Design review: a minibinder against a putative lactoylglutathione lyase

The binder covers a patch of the target built from neighboring strands and the loops that join them. Part of it is greasy and aromatic, part is polar, and an acidic stretch lies along one edge. The target is a putative lactoylglutathione lyase from Enterobacteriaceae, and the sequence used may be only one domain of it. The binder is a 73-residue minibinder. All structures here are models, and every change in binding was computed, not measured in a laboratory.

Target sequence: MIDHTGIQVSNIALSKVFYETVLHCLGYKICLDFGHAIGFGTPISCDTENADGRDPGGDFWISVGSPHTPRTHIAFRAATHDEVNAFYQAALQHGATCNGAPGYRAQYHPNYYAAFVLDPDGYNIEAVCHKAPELTEKKRMP

Starting binder sequence: SPFRITVFLEVLPEGRYRLRFEVEDPEGEITEAEQVIRRPGMTVREVKRFVERMLRRIFPGFRDNLEIEIREV

Backbone model:
């Protein structure tokens, strides 16, 4: 299991707004903001009072520096298709480039529902949900 | 100039520690951050080592140009 990861960004102020906004759709928040380095996480990965000794700044970091060559691909798990859709719309509204609209990617597997965007530095950021269509939707469409 | 990080460490009940960070970048601009962590069974010395190692991981490319001071309050 990955404890934490991060990317270097060319404009920390721009990337802070971008990631705060798009990752909020996935249940993330800023855990620790040092100005030149900012950590994001969920309530679980930001939990600094848990005894398991996790890093107090979350599981995803951005920091000032030269963007990686090649640009790293990072996929975030989404709980629902609605989260994938919201992630994509928020990203486009905050200056991201479309790199794959929300939809199924059957070439990966039948329930792979994902969206891809290029962040301000060209990093390929994905939100993906692996859940099958809900049974309640199936019953609602007799 | 190096990044200068001063950490004010306050011991709290139940193995908790309040950490207040003052981060001075090479141009002299200061950013402040604060967090409460829980590390039951660790000594203050062990907590200081944990905090220093964490900070050196977080600031990429500046490990040799990063000055850290931890002050117990």
């Amino acid at each position: 299991m990955i404890d934490h990861t991060g990317i270097q960004v060319s404009n920390i102020a721009l990337s802070k707004v971008f990631y705060e906004t798009v990752l909020h759709c996935l249940g993330y928040k800023i855990c620790l903001d040092f100005g030149h380095a900012i950590g994001f996480g969920t309530p679980i990965s930001c939990d600094t009072e848990n005894a398991d000794g996790r890093d107090p700044g979350g599981d995803f970091w951005i920091s000032v520096g030269s963007p990686h060559t090649p640009r790293t691909h990072i996929a975030f798990r989404a709980a629902t298709h609605d989260e994938v859709n919201a992630f994509y719309q928020a990203a486009l509204q905050h200056g991201a480039t479309c790199n794959g609209a929300p939809g199924y990617r059957a070439q990966y597997h039948p329930n792979y529902y994902a969206a891809f965007v290029l962040d301000p530095d060209g990093y390929n950021i994905e939100a993906v949900c692996h859940k099958a269509p809900e049974l309640t939707e199936k019953k609602r469409m007799p | 100039s190096p990044f200068r990080i001063t950490v004010f460490l306050e011991v709290l009940p139940e193995g908790r520690y309040r950490l207040r960070f003052e981060v001075e970048d090479p141009e002299g601009e200061i950013t402040e951050a604060e967090q409460v962590i829980r590390r039951p069974g660790m000594t203050v010395r062990e907590v200081k080592r944990f905090v220093e190692r964490m900070l050196r991981r977080i600031f990429p490319g500046f490990r040799d140009n990063l000055e850290i001071e931890i002050r117990e309050v």

On the target, the patch centers on Phe34 and His36 in a loop, with Leu32, Ala37 and Trp61 on strands nearby. Thr48, Glu49, Asp55 and Pro56 lie in other loops. The starting binder met Phe34 with Phe21, Val23, Thr31 and Ala33 from its strands, and with Leu55, Ile58 and Phe59 from its helix and the loop after it. Phe3 and Asp25 lay against His36. Gln35, Ile37 and Met54 packed on Pro56, and Arg57 formed a salt bridge with Asp55. Val36 and Arg38 ran along Thr48 through backbone hydrogen bonds. Each mutant below was made from the best design so far, called the parent.

1. The first mutant carried the edit Asp25Leu, on the binder's second strand. Compared with the parent, it was predicted to give looser binding, and the parent was kept. Asp25 had packed on the target's His36, whereas the model could not place Leu25 with any certainty. The likely reason is polarity: leucine offers histidine neither a charge nor a hydrogen bond.

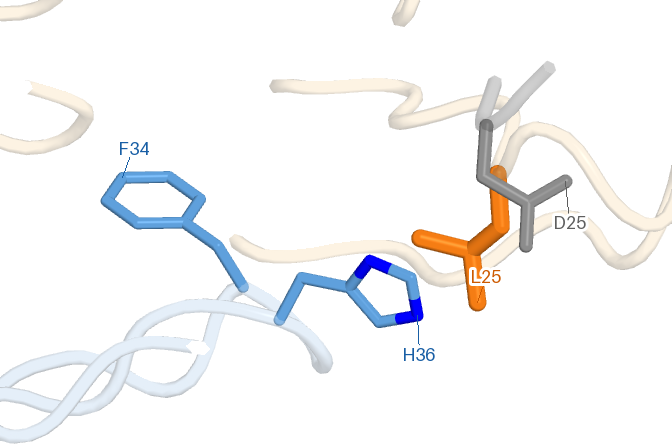
Close-up of Asp25Leu, with the old side chain in gray, the new one in orange, and the target's Phe34 and His36 in blue. Here and below, any dashes link polar atoms that lie close in one sampled model; the text follows the consensus of the predictions, so the two can differ.

2. The next edit was Ile58Val, on the binder's helix. This form was predicted to grip the target more tightly, and it became the new parent. Ile58 had packed on the target's Phe34 and Trp61; Val58 kept both and also touched Ala37. Nearby, Thr31 reached Gly35, Met54 reached Phe34, and Pro60 reached Gln8. Valine is slightly smaller, which may have let the helix and its following loop settle closer.

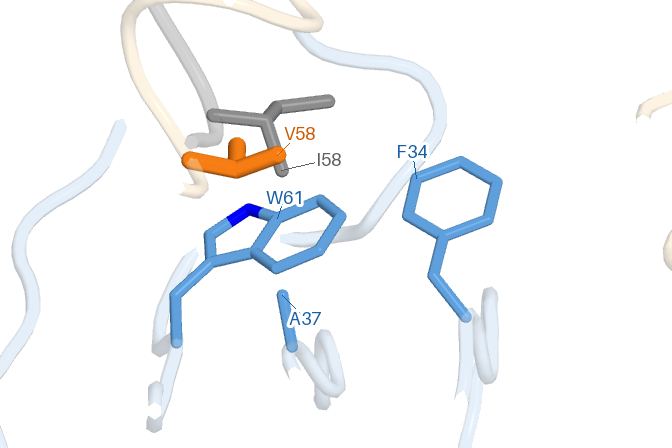
Close-up of Ile58Val beside the target's Phe34, Ala37 and Trp61.

3. Leu55Ser changed another helix residue. The variant was one to drop, since it was predicted to bind the target much worse. Leu55 had packed on the target's Phe34, but Ser55 had no reliably modeled position there. Serine is small and polar, so it probably could not replace the greasy surface that leucine had laid against the aromatic ring.

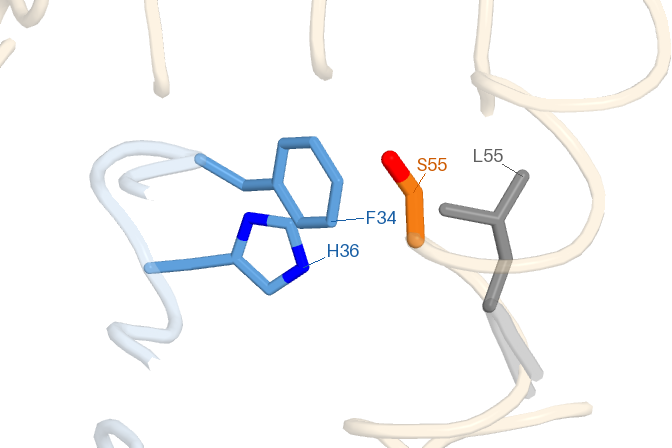
Close-up of Leu55Ser near the target's Phe34 and His36.

4. Phe59His/Pro60Ala altered two neighbors in the loop after the helix. Together, when compared with the parent, they were expected to produce looser binding, so neither was carried forward. Phe59 had packed on the target's Phe34, His36 and Ala37; His59 kept only His36, adding a hydrogen bond to it. Ala60 lost the packing that Pro60 had made on Gln8, and Phe62 came away from Val64. A smaller, more polar ring at 59 may be part of the cause, but the two edits were not separated.

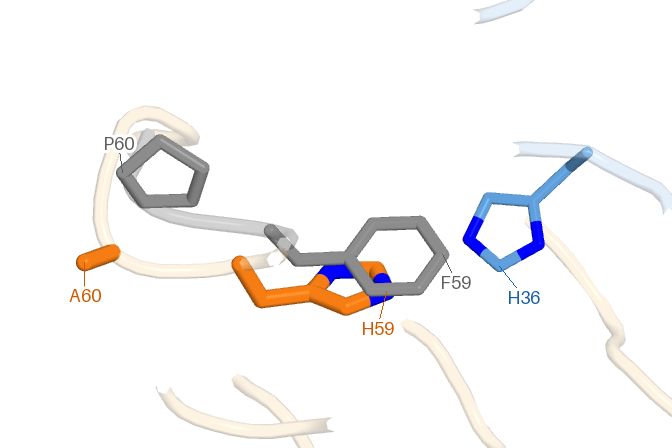
Close-up of Phe59His/Pro60Ala, with the old binder laid onto the new pose and the target's His36 drawn.

5. Met54Phe was a helix edit facing the target's Pro56. The Phe54 form was predicted to grip the target more tightly and became the new parent. Met54 had packed on Phe34 and Pro56; Phe54 held both and extended to Leu32, Asp55 and Trp61. Ile37 also packed on Pro56, and the side chain of Gln35 exchanged a hydrogen bond to the backbone of Pro56 for one to Thr48. Val58 lost its touch on Ala37. The broad aromatic ring probably covers more of this greasy surface than methionine does.

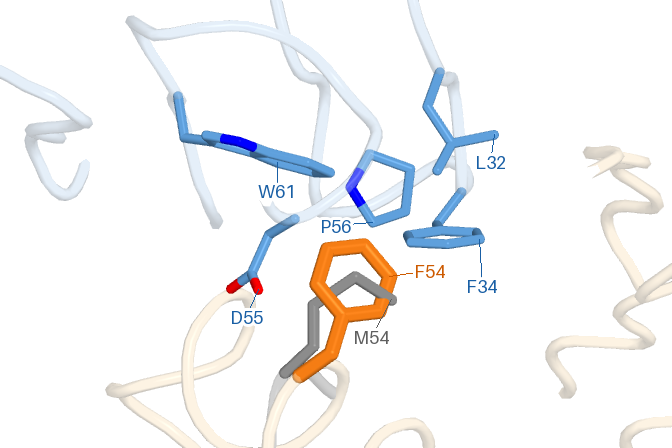
Close-up of Met54Phe among the target's Leu32, Phe34, Asp55, Pro56 and Trp61.

6. Val23Tyr put a large aromatic residue on the second strand. The variant was no keeper: it was predicted to bind worse, despite gaining contacts of its own. Val23 had packed on the target's Phe34; Tyr23 did the same and also packed on and hydrogen-bonded to His36. Meanwhile the binder's Phe3 and Asp25 both lost their packing on His36. Tyrosine's bulk may have crowded out these neighbors, costing more than it brought.

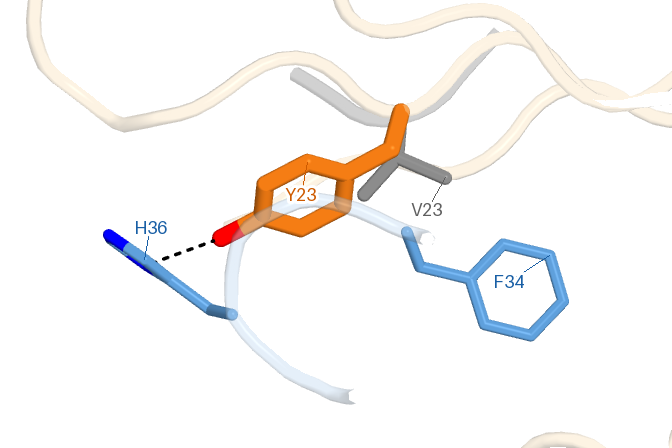
Close-up of Val23Tyr with the target's Phe34 and His36.

7. Glu32Lys/Gly61Ala paired an edit on the third strand with one in the loop after the helix. Compared with the parent, the pair was predicted to produce tighter binding, and both edits were carried forward. Residue 32 sat at the margin, only grazing the target's Asp33 before and after. Residue 61 lay lightly against Gln8 and Val64, and as alanine it also came near Gly65. Arg38 gained packing on Ala51. Swapping a negative charge for a positive one near Asp33 could have helped, but the contacts cannot divide the credit between the two edits.

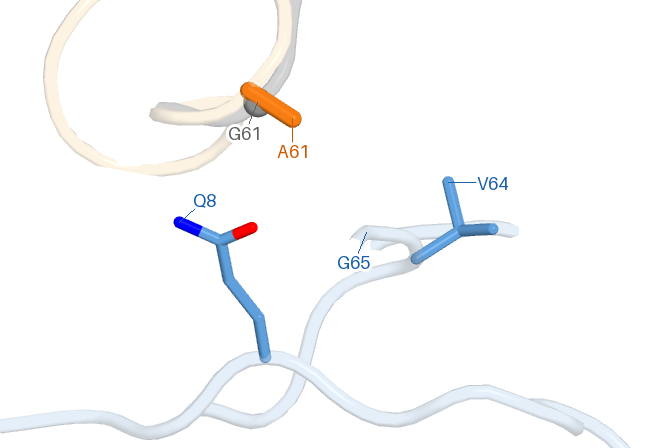
Close-up of Gly61Ala beside the target's Gln8, Val64 and Gly65.

8. Phe59Ser returned to the loop after the helix, this time alone. The Ser59 form was predicted to grip the target less tightly, and the parent stayed. Phe59 had packed on the target's Phe34, His36 and Ala37, while Ser59 only skimmed Ala37 and Ser63. Phe62 moved onto Phe34, but Asp25 lost its hydrogen bond to His36 and Arg53 its salt bridge with Asp55. The simplest inference is that serine is too small to fill the space left by the ring.

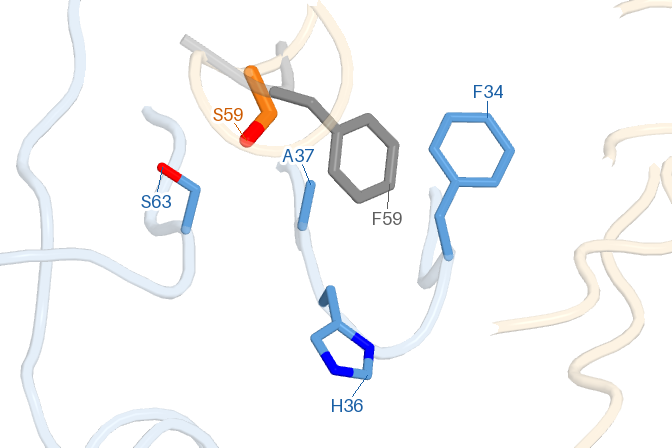
Close-up of Phe59Ser near the target's Phe34, His36, Ala37 and Ser63.

9. Gln35Met was an edit on the third strand. It brought no predicted gain and no loss, and the parent was kept. Gln35 had hydrogen-bonded to the target's Thr48 and packed on Pro56. Met35 gave up the hydrogen bond but packed on Leu32, Thr48 and Pro56. The backbone pairing between Arg38 and Thr48 was also lost, while Arg57 gained packing on Asp55. Added greasy contact may have roughly paid for the lost polar one.

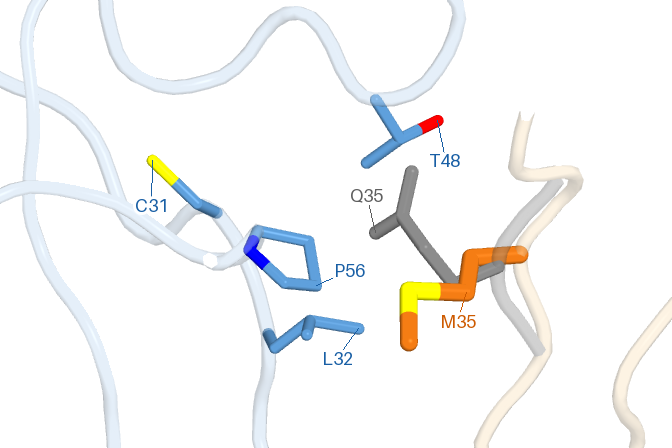
Close-up of Gln35Met with the target's Cys31, Leu32, Thr48 and Pro56.

10. Phe54His revisited the helix position facing Pro56. Set against the parent, it was predicted to produce much looser binding and was not kept. Phe54 had packed on the target's Leu32, Phe34, Asp55, Pro56 and Trp61. His54 held on to Pro56 and Trp61 and formed a hydrogen bond to Asp55, but it left Leu32 and Phe34 uncovered. Histidine is aromatic too, yet smaller and more polar, which probably suits this mostly greasy spot poorly.

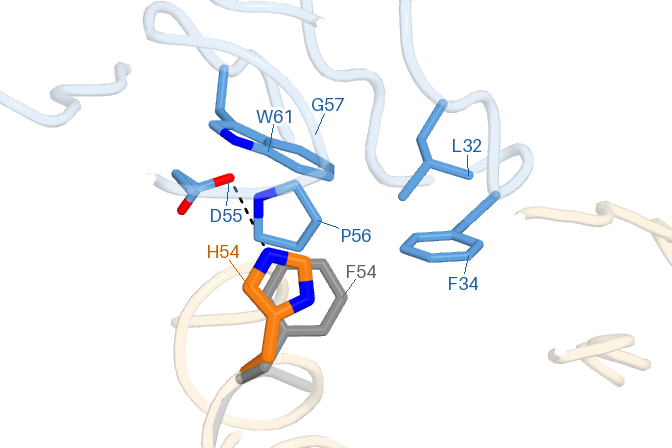
Close-up of Phe54His among the target's Leu32, Phe34, Asp55, Pro56, Gly57 and Trp61.

11. Ile37Val/Phe59Asp joined a third-strand edit to another change in the loop after the helix. This double mutant was predicted to grip the target far less tightly, and the parent was retained. Val37 packed on the target's Thr48 instead of Pro56. Asp59 merely brushed Ala37 and Ser63, where Phe59 had packed on Phe34, His36 and Ala37. The salt bridge from Arg53 to Asp55 was lost as well. A small charged side chain is a poor stand-in for a greasy ring, though the share owed to Ile37Val is unknown.

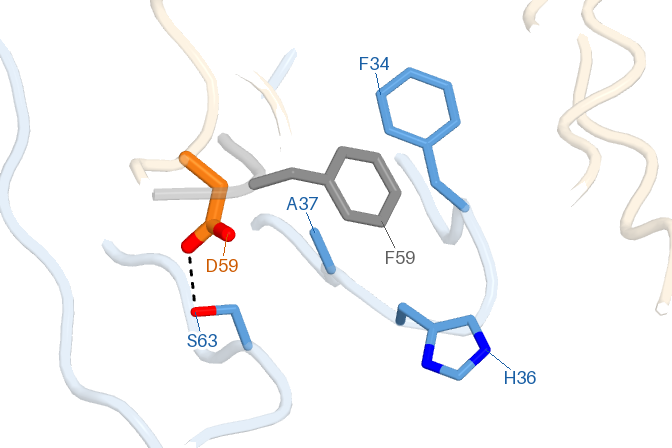
Close-up of Phe59Asp near the target's Phe34, His36, Ala37 and Ser63.

12. Phe3Leu was an edit on the first strand. The variant was predicted to bind about as well as the parent, which therefore stayed in place. Phe3 had packed on the target's His36, and so did Leu3. Phe62 gained packing on the same histidine, while Asp25 lost its hydrogen bond to it. Both side chains are greasy, and that may be all this position asks for.

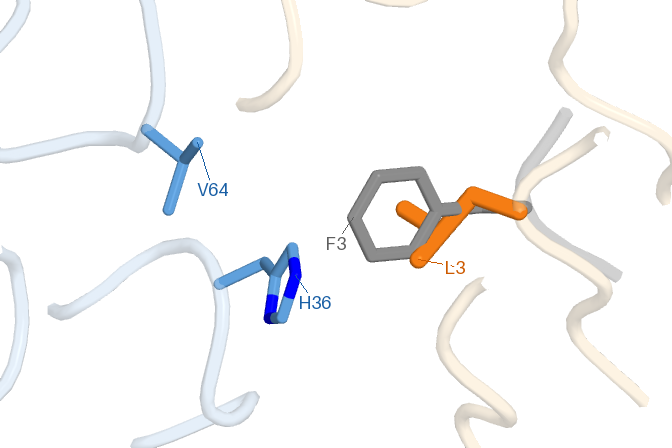
Close-up of Phe3Leu beside the target's His36 and Val64.

13. Gln35Tyr tried a large aromatic residue on the third strand. Compared with the parent, it was predicted to produce looser binding and was set aside. Tyr35 packed on the target's Leu32, Thr48 and Pro56, the same residues Met35 had met, and it too lost the hydrogen bond to Thr48 and the backbone pairing of Arg38. The contacts therefore do not explain why tyrosine fared worse than methionine, though its greater bulk may be a factor.

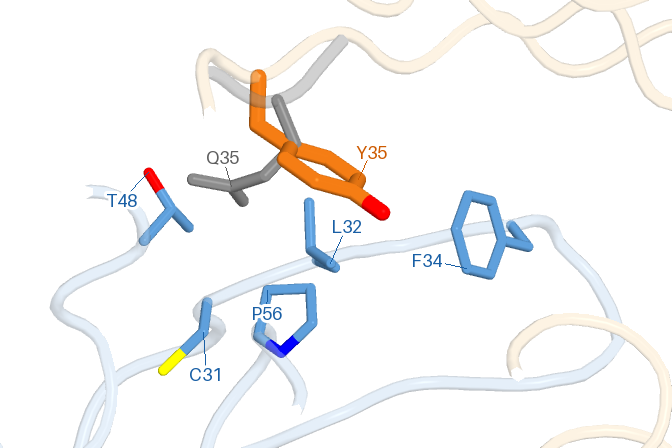
Close-up of Gln35Tyr with the target's Cys31, Leu32, Phe34, Thr48 and Pro56.

14. Phe21Met changed a residue on the second strand. The Met21 form was predicted to grip the target less tightly, and the parent was kept. Both Phe21 and Met21 packed on the target's Phe34, and the only other recorded change was that Arg38 lost its packing on Ala51. The contact picture says little here; losing an aromatic ring against Phe34 is a possible cause.

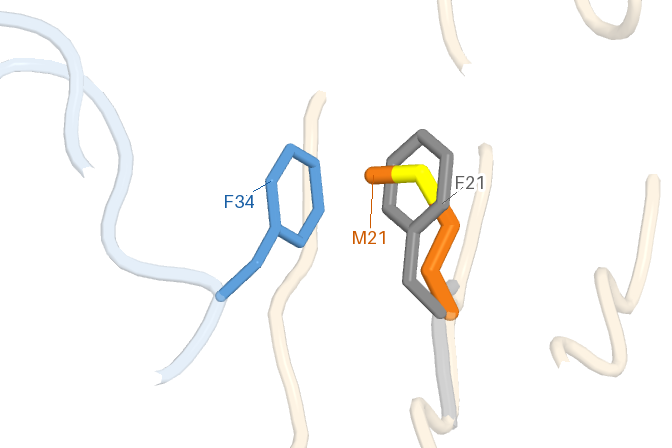
Close-up of Phe21Met against the target's Phe34.

15. Phe50Met was an edit early on the helix. It was predicted to be neutral, with no gain and no loss, so the parent stood. Phe50 had packed on the target's Asp55 and Pro56, while Met50 came only lightly near Asp55. That contact seems to have mattered little, perhaps because other binder residues also cover Asp55 and Pro56.

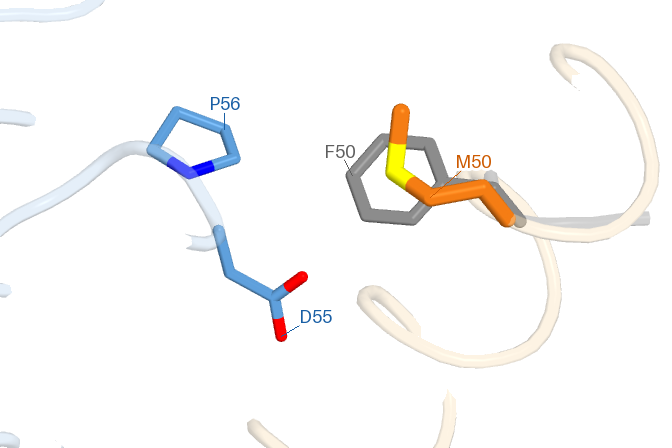
Close-up of Phe50Met near the target's Asp55 and Pro56.

16. Gln35Pro/Phe54Met combined a third-strand edit with a return to methionine on the helix. The pair was predicted to produce looser binding than the parent and was not adopted. Pro35 packed on the target's Leu32 and Thr48, losing the hydrogen bond to Thr48 and the packing on Pro56. Met54 kept Phe34 and Pro56 but gave up Leu32, Asp55 and Trp61. The smaller reach of methionine fits the result, but proline's part in it cannot be separated.

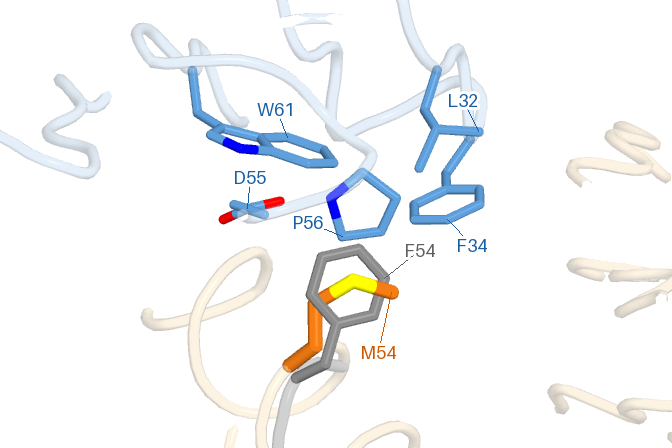
Close-up of Phe54Met among the target's Leu32, Phe34, Asp55, Pro56 and Trp61.

The overall best was therefore the parent that emerged from the seventh mutant, carrying Glu32Lys, Met54Phe, Ile58Val and Gly61Ala. It was predicted to bind far better than the starting design.

Final binder sequence: SPFRITVFLEVLPEGRYRLRFEVEDPEGEITKAEQVIRRPGMTVREVKRFVERFLRRVFPAFRDNLEIEIREV

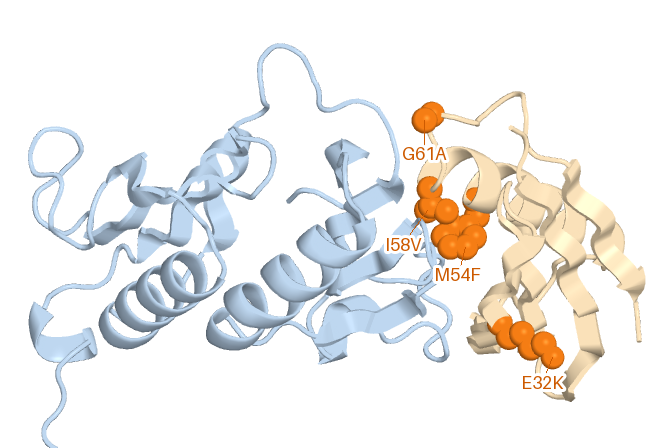
The whole final complex, with the target in pale blue, the binder in pale orange, and the side chains that differ from the start as orange spheres.

What this target wants from a binder, as far as the predictions show, is a greasy, well-fitted surface around Phe34, with polar contacts at its edges. At helix position 54 they favor phenylalanine, which spans Leu32, Phe34, Pro56 and Trp61; histidine fared much worse, and methionine was the weaker choice when compared directly. Position 55 wants a greasy residue such as leucine, not serine. Position 58 favors valine over the slightly larger isoleucine.

In the loop after the helix, position 59 favors phenylalanine. Serine alone was predicted to weaken binding, and histidine and aspartate also did poorly, though each came with a second edit. On the second strand, phenylalanine at 21 was preferred to methionine, compact valine at 23 to tyrosine, and aspartate at 25, facing His36, to leucine.

Other positions look more forgiving. Phenylalanine or leucine served at 3, phenylalanine or methionine at 50, and glutamine or methionine at 35, where tyrosine was worse. Lysine at 32 and alanine at 61 are worth keeping together, since their separate effects are unknown. The predictions warn most clearly against small or polar replacements where the binder covers Phe34, and against assuming that a new hydrogen bond will repay lost greasy contact.